Engineer: The target is an acyl-CoA thioester hydrolase from Pseudonocardiaceae, or possibly one domain of it.

Target sequence: MGVSTRIEVRGYELDSLGHVNHAVYHQYGEVARMKAFAVAGCDWDELMRRRIGPVLLSTTVNFRAELRGGDVVDVSCAAKFGTGKTFTLEQQIVKVDGTVSAEMYGVFGVMDLDARKLFADPRATLESAGLDMGVLLDG

Starting binder, a 69-residue minibinder: SDDYDDYDDPDASRIRIRVNVDDEETAIRFAESLVDYYRRRGYPATYSYTFNDEGPFAYVYVPGRDLFI

What does the site look like?

Analyst: The binder's first strand lies along the target strand running from L56 to F63, and its first helix faces the target helix carrying H22, A23 and H26. Its last residue, I69, sits among target F37, W44, P54 and F108. All structures and binding outcomes here are computational estimates, not measurements.

Engineer: The starting design is the current lead, and mutations are always in the binder. What do D5T, R29Q and F30Y do together?

Analyst: Predicted binding is essentially unchanged, so the lead stays. In the helix, Y30 keeps phenylalanine's contact with target H22 and adds Y25 and V61, while Q29 meets H22 as arginine does. Loop position 5 gives up a marginal touch on target K85.

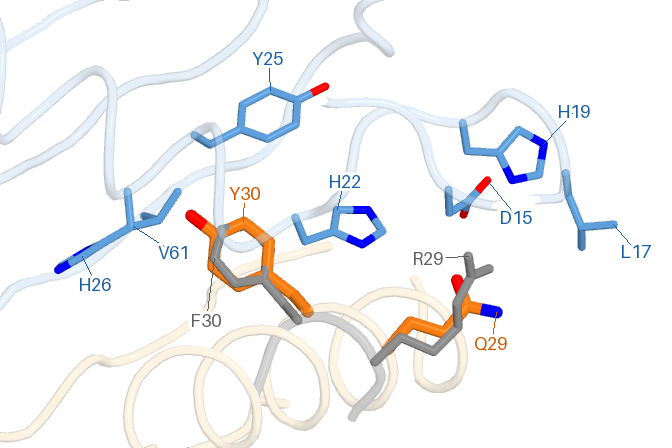
F30Y and R29Q near target H22, Y25 and V61, with old side chains gray, new ones orange and target residues blue. Here and below, any dashes link polar atoms that lie close in one sampled model; only those that persist from model to model count as bonds in the text.

Engineer: What about F30L, F68L and I69D?

Analyst: That mutant is computed to be unfavorable, and it has no reliable placement on the target. In the lead, F30 rests on target H22 and F68 skims P54, V55 and L56. Putting a charge into I69's hydrophobic pocket is a plausible cause, but both lost rings could matter too.

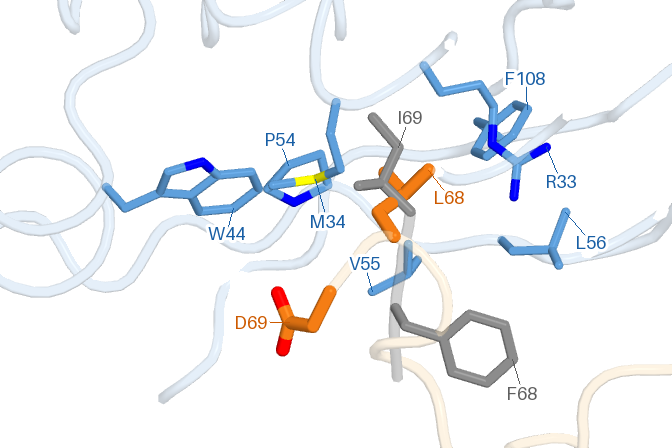
I69D and F68L near target W44, P54, V55 and F108.

Engineer: And S33I alone?

Analyst: It is predicted to weaken binding. The small serine holds the binder helix close against target H22 and A23. The mutant's binding mode is uncertain, but I infer that branched isoleucine is too bulky there.

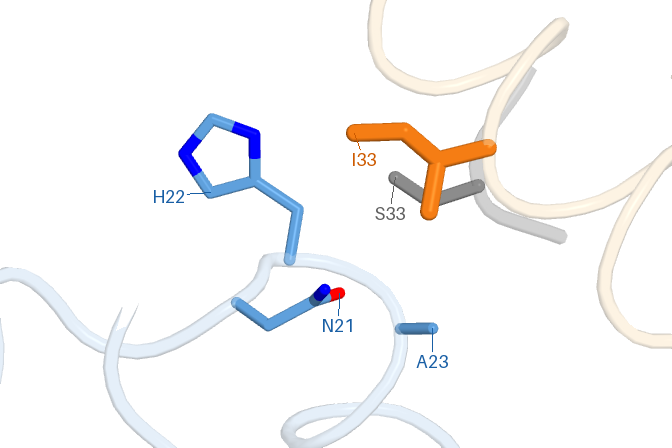
S33I beside target N21, H22 and A23.

Engineer: How does N20L fare, in the first strand?

Analyst: It is neutral in the predictions and isn't kept. Asparagine lies against target N62, whereas leucine meets T60 and makes backbone hydrogen bonds with V61 and F63. Those bonds need no particular side chain, and they bring no evident advantage here.

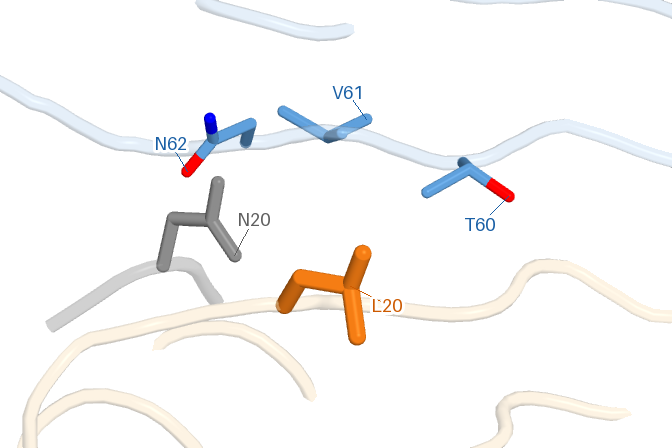
N20L beside target T60, V61 and N62.

Engineer: What happens with R14L, N20W and V21I?

Analyst: Again, computed binding hardly moves. Position 14 loses its backbone bond to target L57, W20 keeps the contact with N62, and position 21 still only grazes F63. Binder R65 picks up target M111. Position 20 appears to accept quite different side chains.

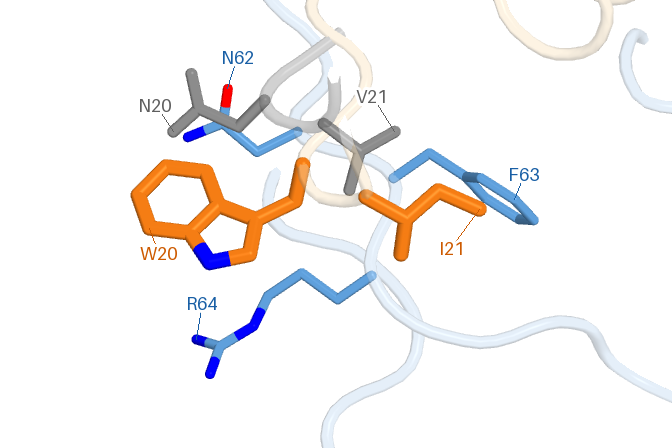
N20W and V21I near target N62, F63 and R64.

Engineer: Back in the helix, what does Y38R do?

Analyst: It gives a predicted loss, with no dependable model of the complex. Tyrosine both leans on target H26 and hydrogen-bonds to it. Arginine can donate hydrogen bonds, but probably cannot replace the fit of that ring.

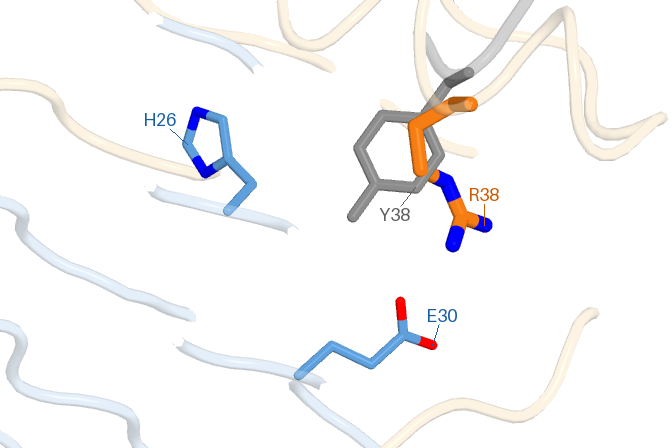
Y38R near target H26 and E30.

Engineer: How about D2Q, R29Y and L67S?

Analyst: Together they are predicted to weaken binding, and the binder's position becomes unclear. In the lead, D2 has no lasting target contact, R29 touches target H22, and L67 brushes V55. Those modest contacts don't reveal which mutation is responsible.

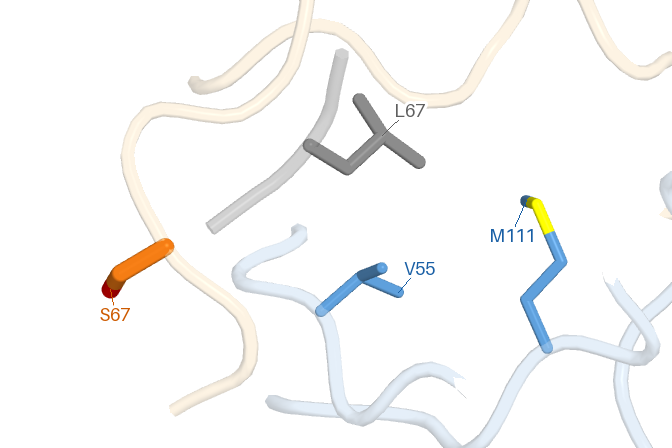
L67S near target V55 and M111.

Engineer: And I15T, V19Y and Y38Q?

Analyst: The combination is computed to be unfavorable and yields no trustworthy pose. Threonine offers less hydrophobic surface where I15 meets target L56 and T59, tyrosine adds bulk where V19 skirts V61, and glutamine removes the ring facing H26. The last echoes Y38R, but any could contribute.

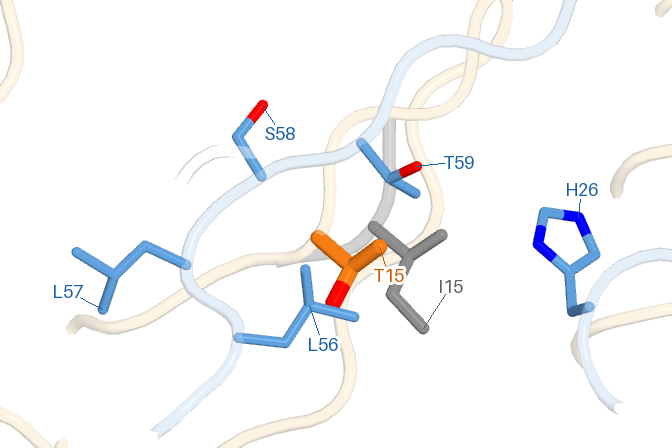
I15T near target H26, L56 and T59.

Engineer: What does F68W do by itself?

Analyst: It leaves predicted binding about level, so the starting design still leads. Phenylalanine only skims target P54, V55 and L56, while the larger tryptophan settles against G53, P54, V55 and L113. Binder R29 meanwhile loses target H22.

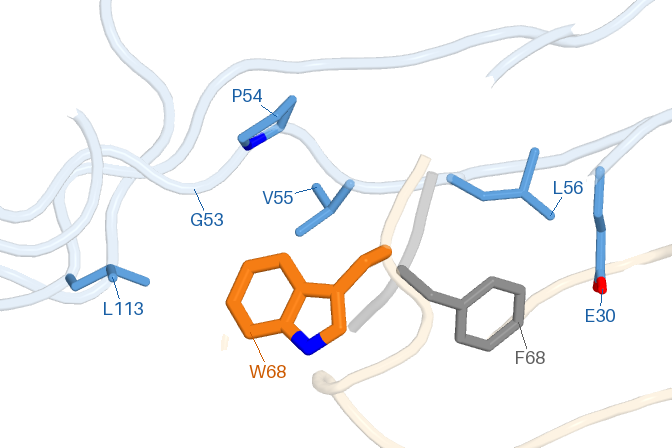
F68W near target G53, P54, V55 and L113.

Engineer: What about Y37F, Y38R and I69V?

Analyst: That is a large predicted loss, with no credible docking arrangement. Y37 lies on target A23 and Q27, and Y37F removes the hydroxyl that bonds to E30. I69V shortens the side chain in the hydrophobic pocket. Y38R alone costs less, suggesting that at least one of these adds to the damage.

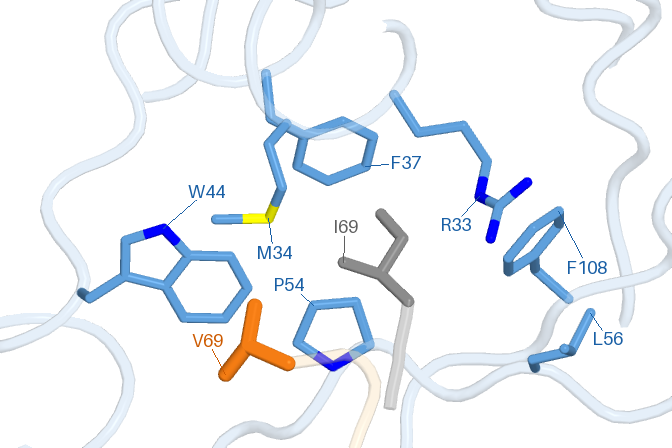
I69V among target F37, W44, P54 and F108.

Engineer: How do Y4F, D5E and Y61H compare?

Analyst: They make no appreciable predicted difference and aren't carried forward. Binder F4 retains target S58 and V107 but loses tyrosine's hydrogen bond to S58 and its contacts with L57 and T86. Neither E5 nor H61 steadily touches the target, and R29 loses target H22. The Y4 hydroxyl looks dispensable in this combination.

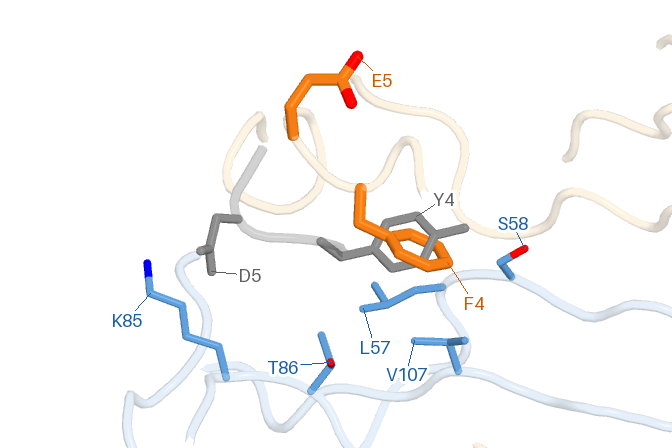
Y4F and D5E near target S58, K85, T86 and V107.

Engineer: And D5E with A12L and V21A?

Analyst: This mutant is predicted to strengthen binding and becomes the current lead. Loop residue A12 has no stable contact, but leucine reaches hydrophobic target M111 and L118. Binder P10 gains target L57 and L118, and D8 gains a backbone hydrogen bond to K85, though Y4 loses V107. With E5 free of the target and A21 only grazing F63, L12 is the likeliest contributor, but it isn't isolated.

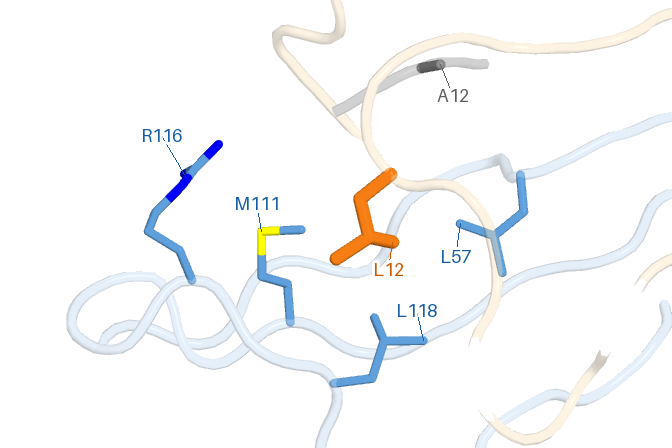
A12L near target L57, M111, R116 and L118.

Engineer: What does F68L do on that lead?

Analyst: It causes a large predicted loss. F68 now rests on target V55, whereas leucine only brushes P54 and V55. Binder P10 also loses target L57 and L118, and R18 loses T60, although Y37 gains H26. I infer that a broad ring here helps seat the rest of the binder.

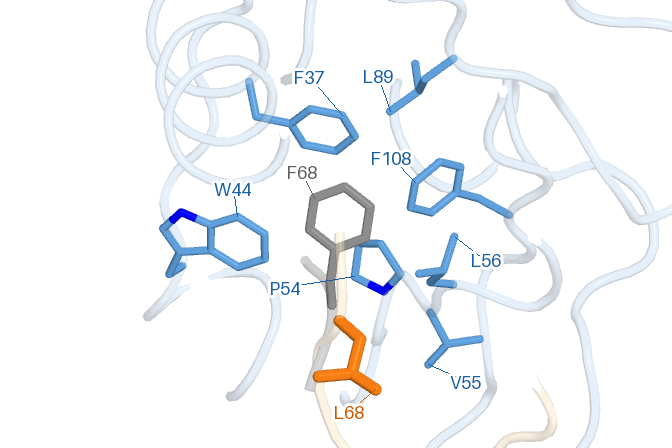
F68L near target W44, P54, V55 and L56.

Engineer: What about S33T, Y37Q and F68W?

Analyst: They are computed to be strongly unfavorable. T33 keeps target A23 but loses H22, and Q37 trades ring contact with Q27 for a hydrogen bond. W68 touches target W44 and V55. Binder T26 loses target F63, F30 loses Y25, and I69 loses a backbone bond to R33. Since F68W alone is neutral on the starting design, I suspect the helix mutations.

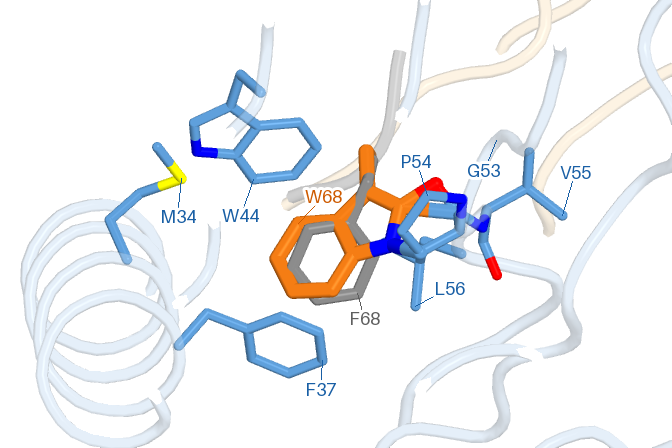
F68W near target W44, G53, P54 and V55.

Engineer: And T26I, in the same helix?

Analyst: It brings a predicted gain and takes over as the current lead. Both side chains touch target F63, but isoleucine replaces a polar hydroxyl with hydrocarbon, which probably suits that ring better. A salt bridge also appears elsewhere, between binder D66 and target R116.

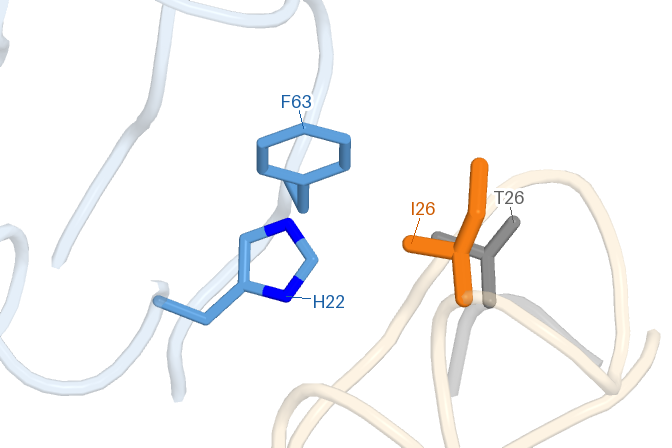
T26I beside target H22 and F63.

Engineer: How do E5D, A21G and I26T fare?

Analyst: They are predicted to weaken binding sharply. The binder shifts, G21 loses alanine's contact with target F63, and T26 puts a hydroxyl back beside that ring. Binder P10 leaves target L57 and L118, and I15 leaves L56. New contacts, including a hydrogen bond from D5 to the backbone of target K85, don't compensate. Poorer coverage of F63 may contribute, as may glycine's flexibility in a strand.

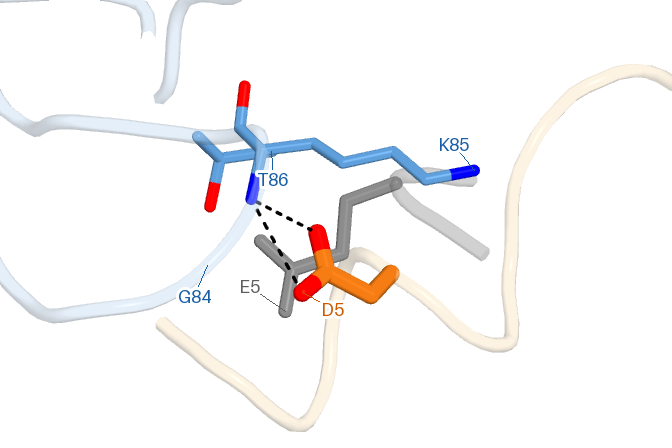
E5D near target G84, K85 and T86.

Engineer: What do D22P, L67F and F68W do?

Analyst: This set is computed to be favorable, making it the current lead. Loop residue D22 has no steady contact, but proline sits against target F63, which binder A21 now leaves. F67 preserves backbone pairing with target L56, and W68 covers G53, V55 and L113 just as phenylalanine does. Proline's nonpolar, rigid ring is an appealing explanation, but it isn't tested alone.

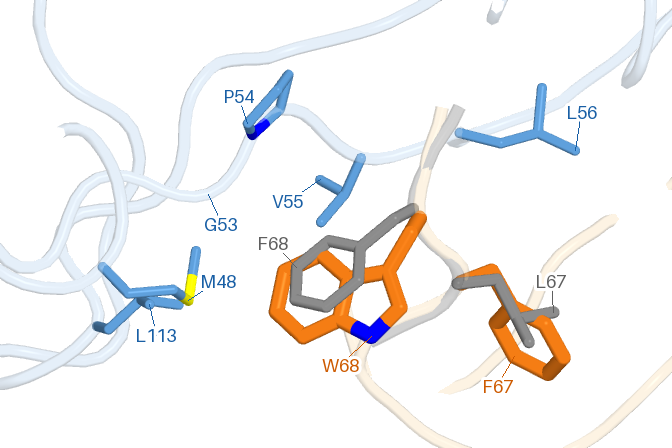
F68W and L67F near target G53, V55, L56 and L113.

Engineer: And S13D, I15L and W68F?

Analyst: Predicted binding holds roughly steady, and so does the lead. Position 13 remains clear of the target, L15 keeps target L56 while exchanging L57 for S58, and F68 matches tryptophan's contacts. Binder R65 comes near the like-charged target R116. Either ring seems to serve at position 68.

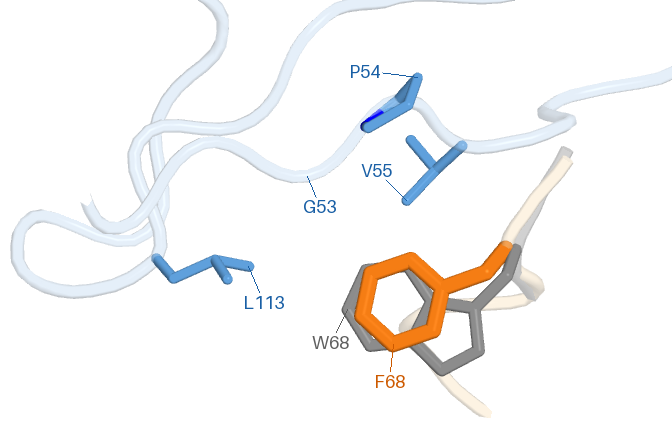
W68F near target G53, P54, V55 and L113.

Engineer: What about I15L on its own?

Analyst: It is also computed to be neutral and isn't kept. The same exchange of target L57 for S58 occurs, and binder R65 again approaches target R116. Both side chains supply similar hydrophobic bulk against L56, which may explain the tie.

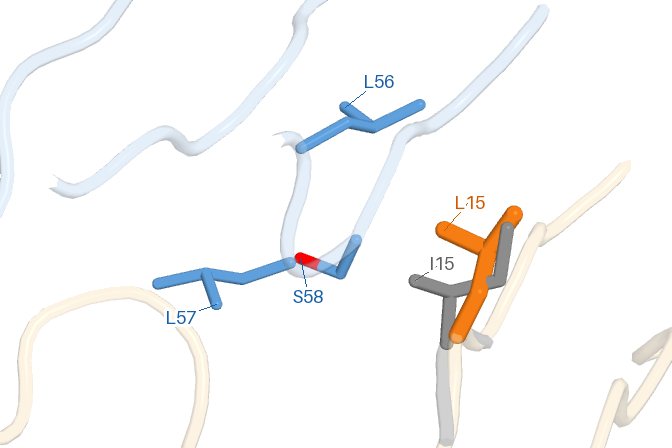
I15L beside target L56, L57 and S58.

Engineer: Which design is best overall?

Analyst: The one carrying D5E, A12L, V21A, D22P, T26I, L67F and F68W. It is predicted to bind far better than the start, and its modelled interface is confident.

Final sequence: SDDYEDYDDPDLSRIRIRVNAPDEEIAIRFAESLVDYYRRRGYPATYSYTFNDEGPFAYVYVPGRDFWI

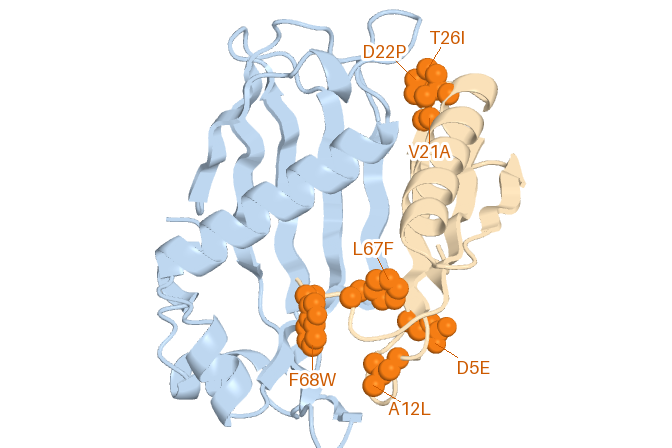
The final complex, with the target pale blue, the binder pale orange and side chains that differ from the start as orange spheres.

Engineer: So what does this target want from a binder?

Analyst: The predictions favor backbone pairing flanked by hydrophobic contacts. Binder R16, R18 and N20 pair with target T59, V61 and F63, and F67 and I69 pair with L56 and P54. Around that, they favor isoleucine at binder position 26 against target F63, and phenylalanine or tryptophan at 68 over V55. P22 against target F63, L12 against M111 and L118, and I69 in the pocket lined by F37, W44 and F108 also fit, though their support comes from combined mutations.

In the binder helix, the predictions favor a small serine at 33 against target H22 and A23, and tyrosine at 38 against H26. The rings of F30 and Y37 complete that face. Position 15 accepts isoleucine or leucine, and position 20 tolerates variety.

They argue against bulk at 33, arginine at 38, leucine at 68 and, less certainly, a charge at 69. Extra contacts alone often bring no predicted gain, so what seems to count is matching each side chain's size and polarity to the surface it faces.